The target is a bacterial acetyltransferase, or possibly one domain of it. Its binding site consists mostly of loops, with contributions from strands and helices.

Target sequence: MFLKDSSNGHLVEVLDTAALFDPSETHFEGRYNWGEDLPDPEPFAKAAMIFPSGEALPRCWLDTHYRDDELRR

Starting nanobody (VHH) binder: QVQLVESGGGLVQPGGSLRLSCAASGSDSRFIQMGWYRQAPGEQRESVASMLYDGKPWYADSVKGRFTISRDNAKNTVALQMNSLKPEDTAVYYCHAVESYGDFVRSYWGQGTQVTVSS

Modelled complex:
């Protein structure tokens, strides 16, 4: 799975999808994808990531209270 | 429209301290996350510390034990207390805030404040 770092436009390989999908985690383990070189894994902030298409990440990956706003009337 | 305004940067000697502050204006929104990033010349912007709305912090390994993040949800402010500063902490520090917008998130960046630790 790949995301894009919005600050520089580089692709990031996701190495830990459990942390990525857990809204209580702000970071996930990944690495920049520079082709043949494989850098060491490092933490990446979800809030700085977008999809490779340029779309924003789902709120449910970052907000532990996502369903609370659905119940606001 | 949301604006993030940083303050507290400057020149400090190694071993010194600085306190960065950032205030969000233009919205009464609940920010699900606020935090700090930094970028040294020729390097990628890296996450330094972040804090969820409920107060759960995260720190990069390079700053653990030296930096402390805090936030005031009523004022939509976030601060970074930087102690035991080293020359490698020299960078532009950016405030970052995340709000929910429907099923998506919006993020905002400050203009940055320079921190210089000179030997």

Nothing here is measured in the lab: structures are predicted, and each effect is judged by a computed interface score. Numbering is sequential along each chain, without an antibody scheme. Each step makes substitutions in the template, the best binder so far.

## Step 1: Leu52 and Pro57

CDR2 receives isoleucine in place of Leu52, which rests against target Ser24 and Thr26, and threonine in place of Pro57, which has no stable contact. Predicted affinity increases, and this becomes the template. Ile52 only grazes target Thr26 and Thr64 and Thr57 stays unengaged, but binder Asp54 gains hydrogen bonds to target Thr64 and His65. Either substitution may let the loop settle differently.

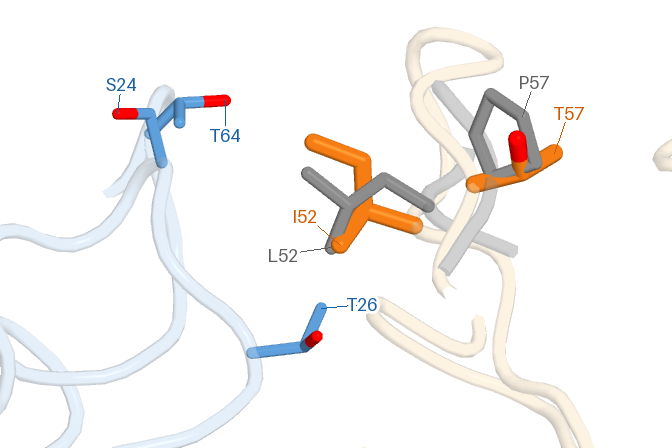
Isoleucine in place of Leu52 and threonine in place of Pro57, with old side chains gray, new ones orange, and target Ser24, Thr26 and Thr64 blue. Throughout, dashed lines are the polar contacts of just the one model drawn; the text follows the consensus of the predictions, so the two can differ.

## Step 2: Ser107

CDR3 takes glutamine in place of Ser107, which brushes target Ala47. Predicted binding is stronger, and the substitution is kept. Gln107 hydrogen-bonds to target Ser6 and the backbone of Ala47 and Met49, and lies against Ala48. Its longer amide side chain probably reaches partners that serine cannot.

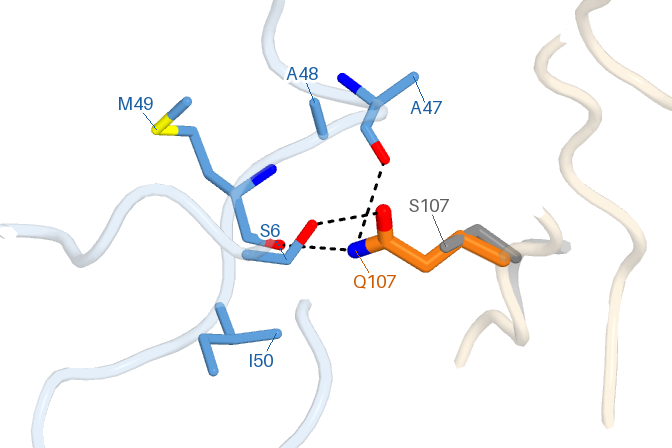
Glutamine in place of Ser107, with target Ser6, Ala47, Ala48 and Met49.

## Step 3: Ile52, Asp54 and Asp103

This step puts valine in place of the lightly engaged Ile52, glutamate in place of Asp54, bonded to target Thr64 and His65, and alanine in place of CDR3's Asp103, whose backbone pairs with target Arg59. Predicted affinity is about level, so the template stands. Glu54 still bonds to target His65 but approaches the like-charged Asp63. Ala103 keeps the backbone bond, which needs no particular side chain.

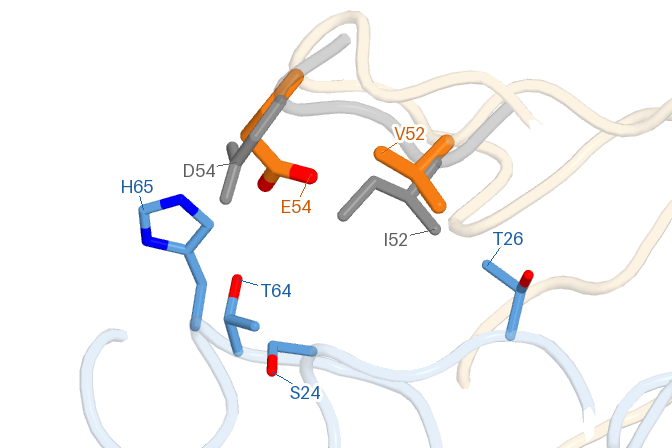
Glutamate in place of Asp54 and valine in place of Ile52, with target Thr26, Thr64 and His65.

## Step 4: Asp54, Trp58 and Asp103

Asparagine goes in place of Asp54, serine in place of Trp58 and methionine in place of Asp103. The originals contact target Thr64 and His65, His27 and Pro43, and Arg59, respectively. The predicted effect is strongly negative. No reliable pose emerges; losing CDR2's broad tryptophan ring is one plausible cause.

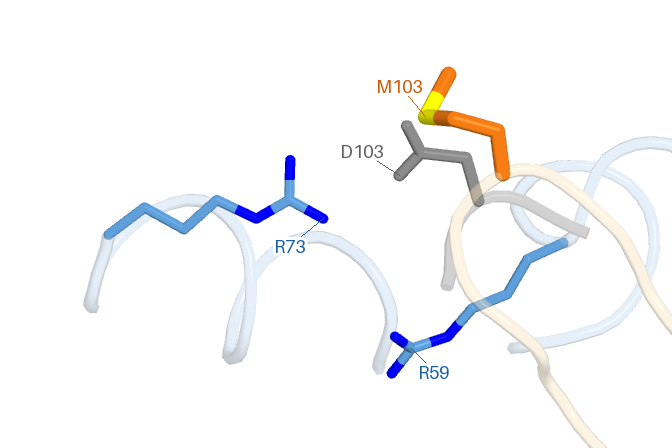
Methionine in place of Asp103, overlaid on the template's pose, with target Arg59 and Arg73.

## Step 5: Arg30, Glu99 and Phe104

CDR1 takes isoleucine in place of Arg30, which forms a salt bridge with target Asp63. CDR3 takes aspartate in place of the unengaged Glu99 and tyrosine in place of Phe104, which touches target Ala56. The predicted effect is neutral, and nothing is kept. Tyr104 preserves the packing, while the bridge disappears. Relieving Arg30's repulsion with target Arg59 may compensate, as may a new bond from binder Tyr53 to target Asp63.

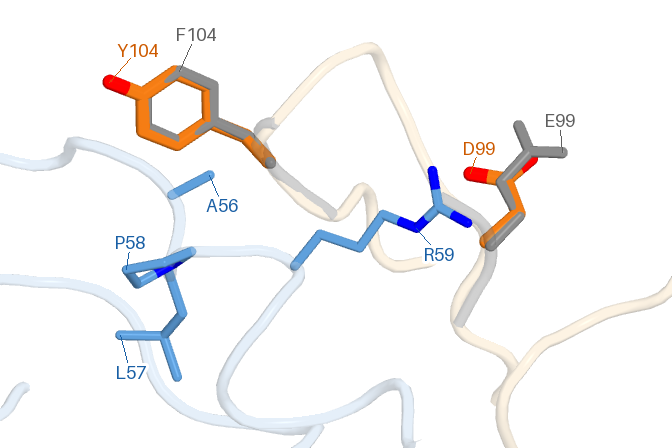
Tyrosine in place of Phe104 and aspartate in place of Glu99, with target Ala56 through Arg59.

## Step 6: Arg30 and Ser50

Lysine goes in place of both Arg30, the partner of target Asp63, and CDR2's Ser50, which sits against target Thr26. Predicted binding is much weaker, with no dependable pose. Position 50 may lack room for a long, charged side chain, though neither substitution is tested alone.

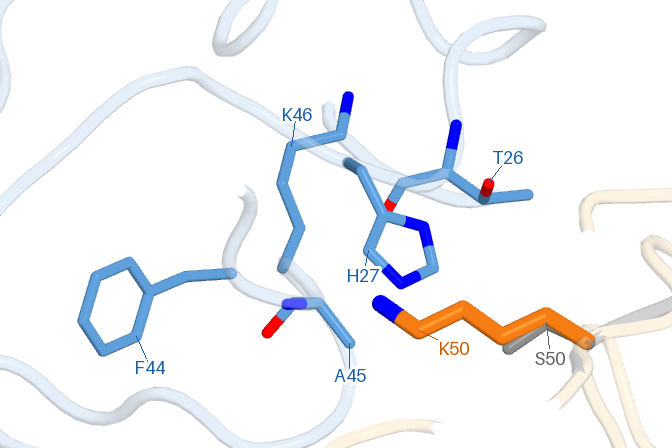
Lysine in place of Ser50, overlaid on the template's pose, with target Thr26, His27 and Lys46.

## Step 7: Phe104

Tyrosine in place of Phe104, the contact for target Ala56, now comes alone. Predicted affinity hardly moves, and the template stays. The ring packs as before, so the hydroxyl apparently adds little.

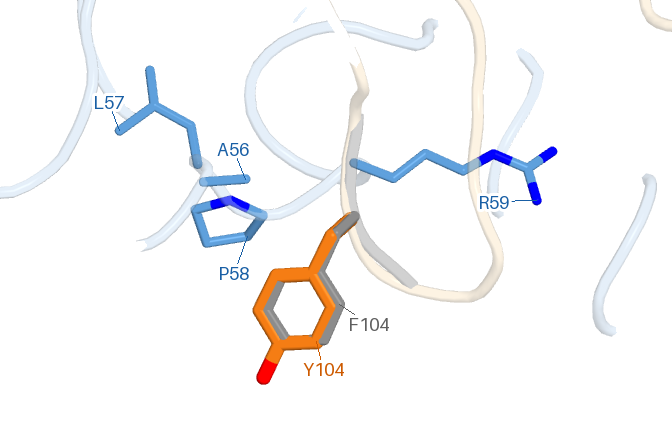
Tyrosine in place of Phe104, with target Ala56 through Arg59.

## Step 8: Arg30, Asp103 and Phe104

The variant has glutamate in place of Arg30, alanine in place of Asp103 and proline in place of Phe104, whose target partners are Asp63, Arg59 and Ala56, respectively. It is far inferior by the score. The salt bridge goes, as do the backbone bonds from binder positions 103 and 105 to target Arg59 and Leu57. Since Ala103 is tolerated in step 3, the likelier causes are proline distorting CDR3 or glutamate repelling target Asp63.

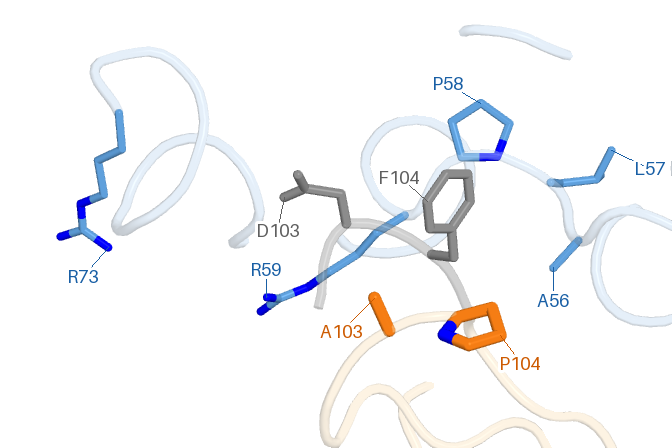
Proline in place of Phe104 and alanine in place of Asp103, with target Ala56 through Arg59.

## Step 9: Trp58 and Val105

Leucine goes in place of Trp58, which covers target His27 and Pro43, and isoleucine in place of CDR3's Val105, which nestles among target Leu57, Arg59 and Leu62. Predicted affinity decreases sharply, and the binder cannot be placed with confidence. Both replacements are hydrophobic, suggesting that shape matters at one or both positions.

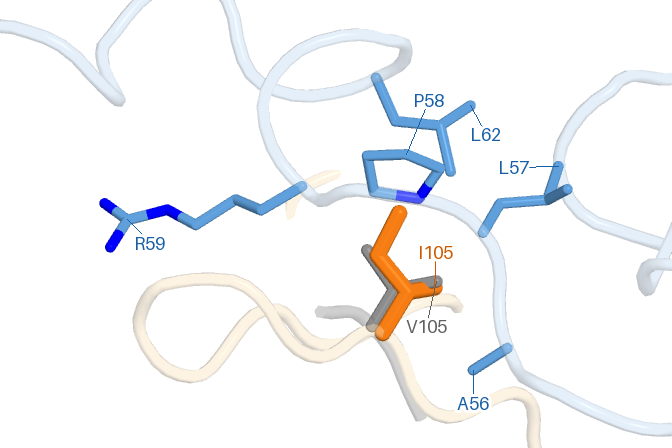
Isoleucine in place of Val105, overlaid on the template's pose, with target Leu57, Arg59 and Leu62.

## Step 10: Ser50

The only substitution is glycine in place of Ser50, the neighbor of target Thr26. It is expected to reduce affinity greatly. No trustworthy pose shows why, but glycine may leave a gap or loosen the backbone.

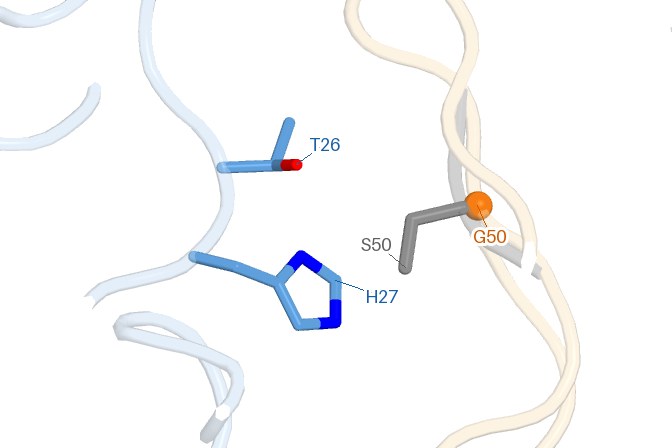
Glycine in place of Ser50, overlaid on the template's pose, with target Thr26 and His27.

## Step 11: Gly102

CDR3 receives histidine in place of Gly102, which skims target Arg59. Predicted binding is essentially unchanged, and glycine stays. His102 makes the same glancing contact, so its ring probably lies outside the packed interface.

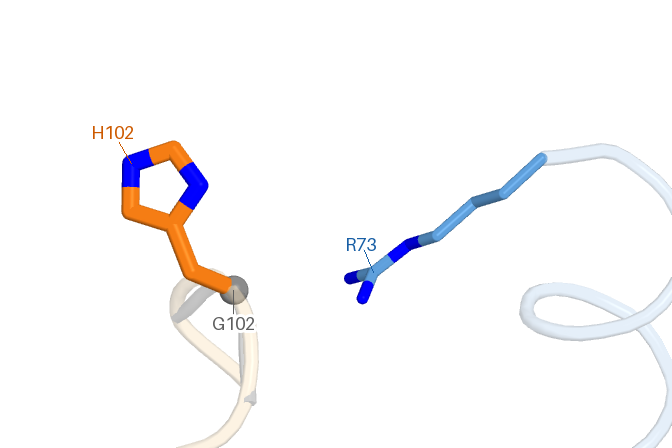
Histidine in place of Gly102, with target Arg73.

## Step 12: Ile52 and His96

Leucine returns in place of Ile52, which grazes target Ser24, Thr26 and Thr64, alongside arginine in place of CDR3's His96, which lies against target Ala47 and Ala48. The predicted effect is large and negative. Arg96 gains hydrogen bonds to target Ser6 and Ala47, but binder Phe104 and Val105 lose target Ala56 and Leu57. The longer arginine may displace CDR3.

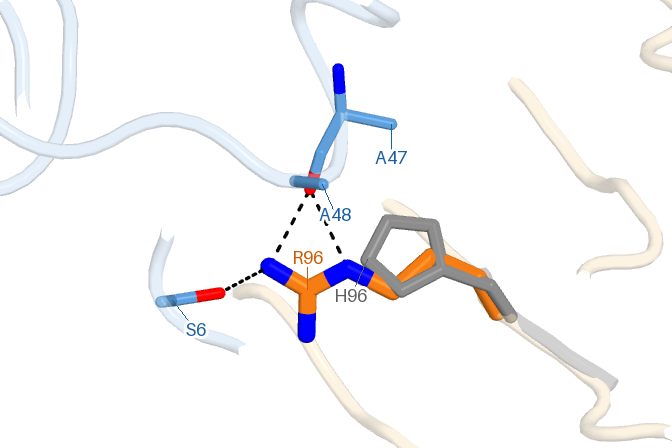
Arginine in place of His96, with target Ser6, Ala47 and Ala48.

## Step 13: Gln33, Phe104 and Val105

Alanine goes in place of CDR1's Gln33, which touches target Thr26 and Ala47. With it come isoleucine in place of Phe104 and tryptophan in place of Val105, a pair contacting target Ala56, Leu57, Arg59 and Leu62. Predicted binding is far weaker, and the pose is uncertain. Crowding by tryptophan is one possible explanation.

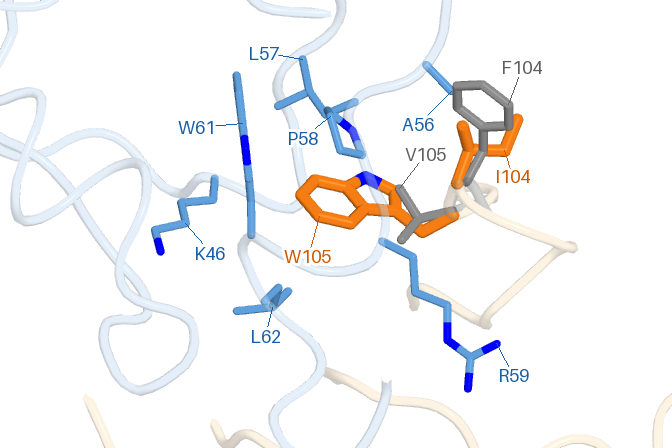
Tryptophan in place of Val105 and isoleucine in place of Phe104, overlaid on the template's pose, with target Ala56, Leu57 and Leu62.

## Step 14: Ile52, Asp54 and Thr57

Leucine in place of Ile52 and proline in place of Thr57 restore two positions with little or no contact. Serine goes in place of Asp54, the partner of target Thr64 and His65. Predicted affinity decreases. Leu52 meets target Thr26, but Ser54 holds nothing steadily, consistent with a contribution from Asp54's hydrogen bonds.

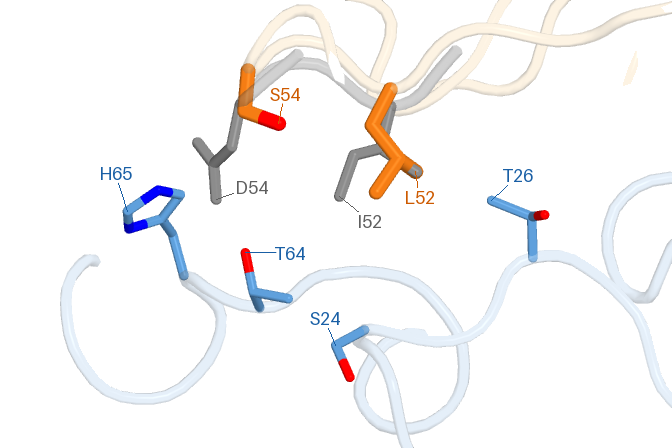
Leucine in place of Ile52 and serine in place of Asp54, with target Thr26, Thr64 and His65.

## Step 15: Ser50, Glu99 and Phe104

Threonine in place of Ser50, beside target Thr26, joins aspartate in place of the unengaged Glu99 and tyrosine in place of Phe104, beside target Ala56. The variant is superior by the score and becomes the template. These positions contact the target as before, while binder Gln44, Asp103 and Trp109 gain target Trp34, Tyr66 and Ser7, respectively. Steps 5 and 7 hint that threonine matters, perhaps by filling space with its methyl group, but it is not tested alone.

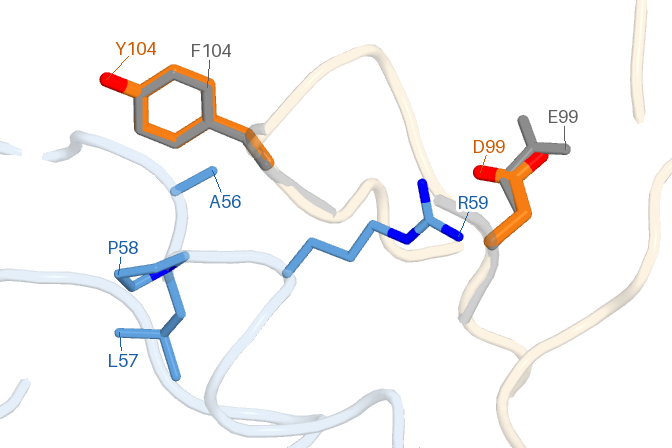
Tyrosine in place of Phe104 and aspartate in place of Glu99, with target Ala56 through Arg59.

## Step 16: Trp58, His96 and Val105

Asparagine goes in place of Trp58, isoleucine in place of His96 and alanine in place of Val105. The originals cover the target patches around Pro43, Ala47 and Leu57, respectively. Predicted affinity decreases steeply. Ile96 retains its contacts, but Asn58 loses target Pro43, and Ala105 keeps its backbone bond while losing packing against target Leu57 and Arg59. The smaller side chains probably leave these patches underfilled.

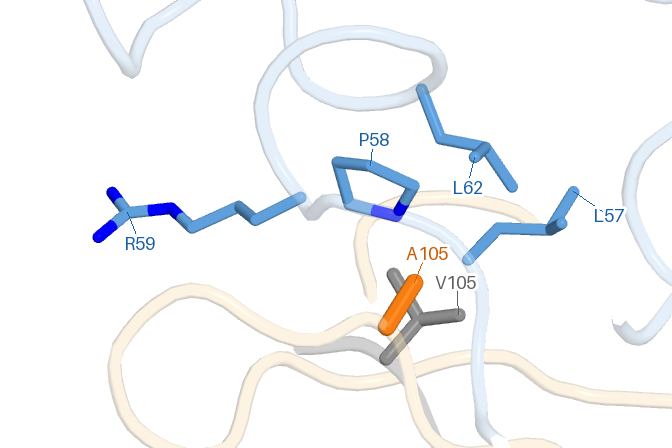
Alanine in place of Val105, with target Leu57, Arg59 and Leu62.

## What the predictions favor

The best design comes from step 15 and carries Thr50, Ile52, Thr57, Asp99, Tyr104 and Gln107. Its predicted binding is much stronger than the starting nanobody's, with moderate confidence in the interface.

Final sequence: QVQLVESGGGLVQPGGSLRLSCAASGSDSRFIQMGWYRQAPGEQRESVATMIYDGKTWYADSVKGRFTISRDNAKNTVALQMNSLKPEDTAVYYCHAVDSYGDYVRQYWGQGTQVTVSS

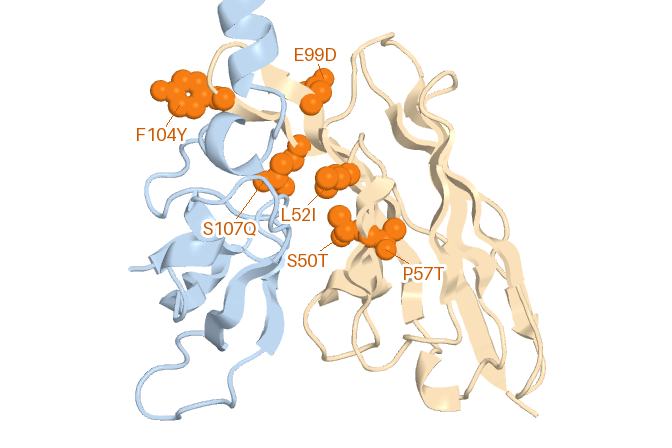
The final complex, with the target pale blue, the binder pale orange and side chains that differ from the start as orange spheres.

The predictions favor a CDR3 whose backbone pairs with target Arg59 and Leu57 through binder positions 103 and 105. Around that pairing they prefer a compact valine at 105, an aromatic ring at 104 and glutamine at 107, reaching the target backbone at Ala47 and Met49. In CDR2 they favor a small hydroxyl-bearing residue at 50, an acidic residue at 54 for target His65, and tryptophan at 58 over target His27 and Pro43.

Binder positions 30, 99, 102 and 103 tolerate some variation. Glycine at 50 is the clearest substitution to avoid. Lysine at 50, smaller residues at 58, arginine at 96, proline at 104 and resizing Val105 also look unfavorable, though each is seen only in combination. Extra hydrogen bonds are not expected to help if they cost CDR3 its hold on target Leu57.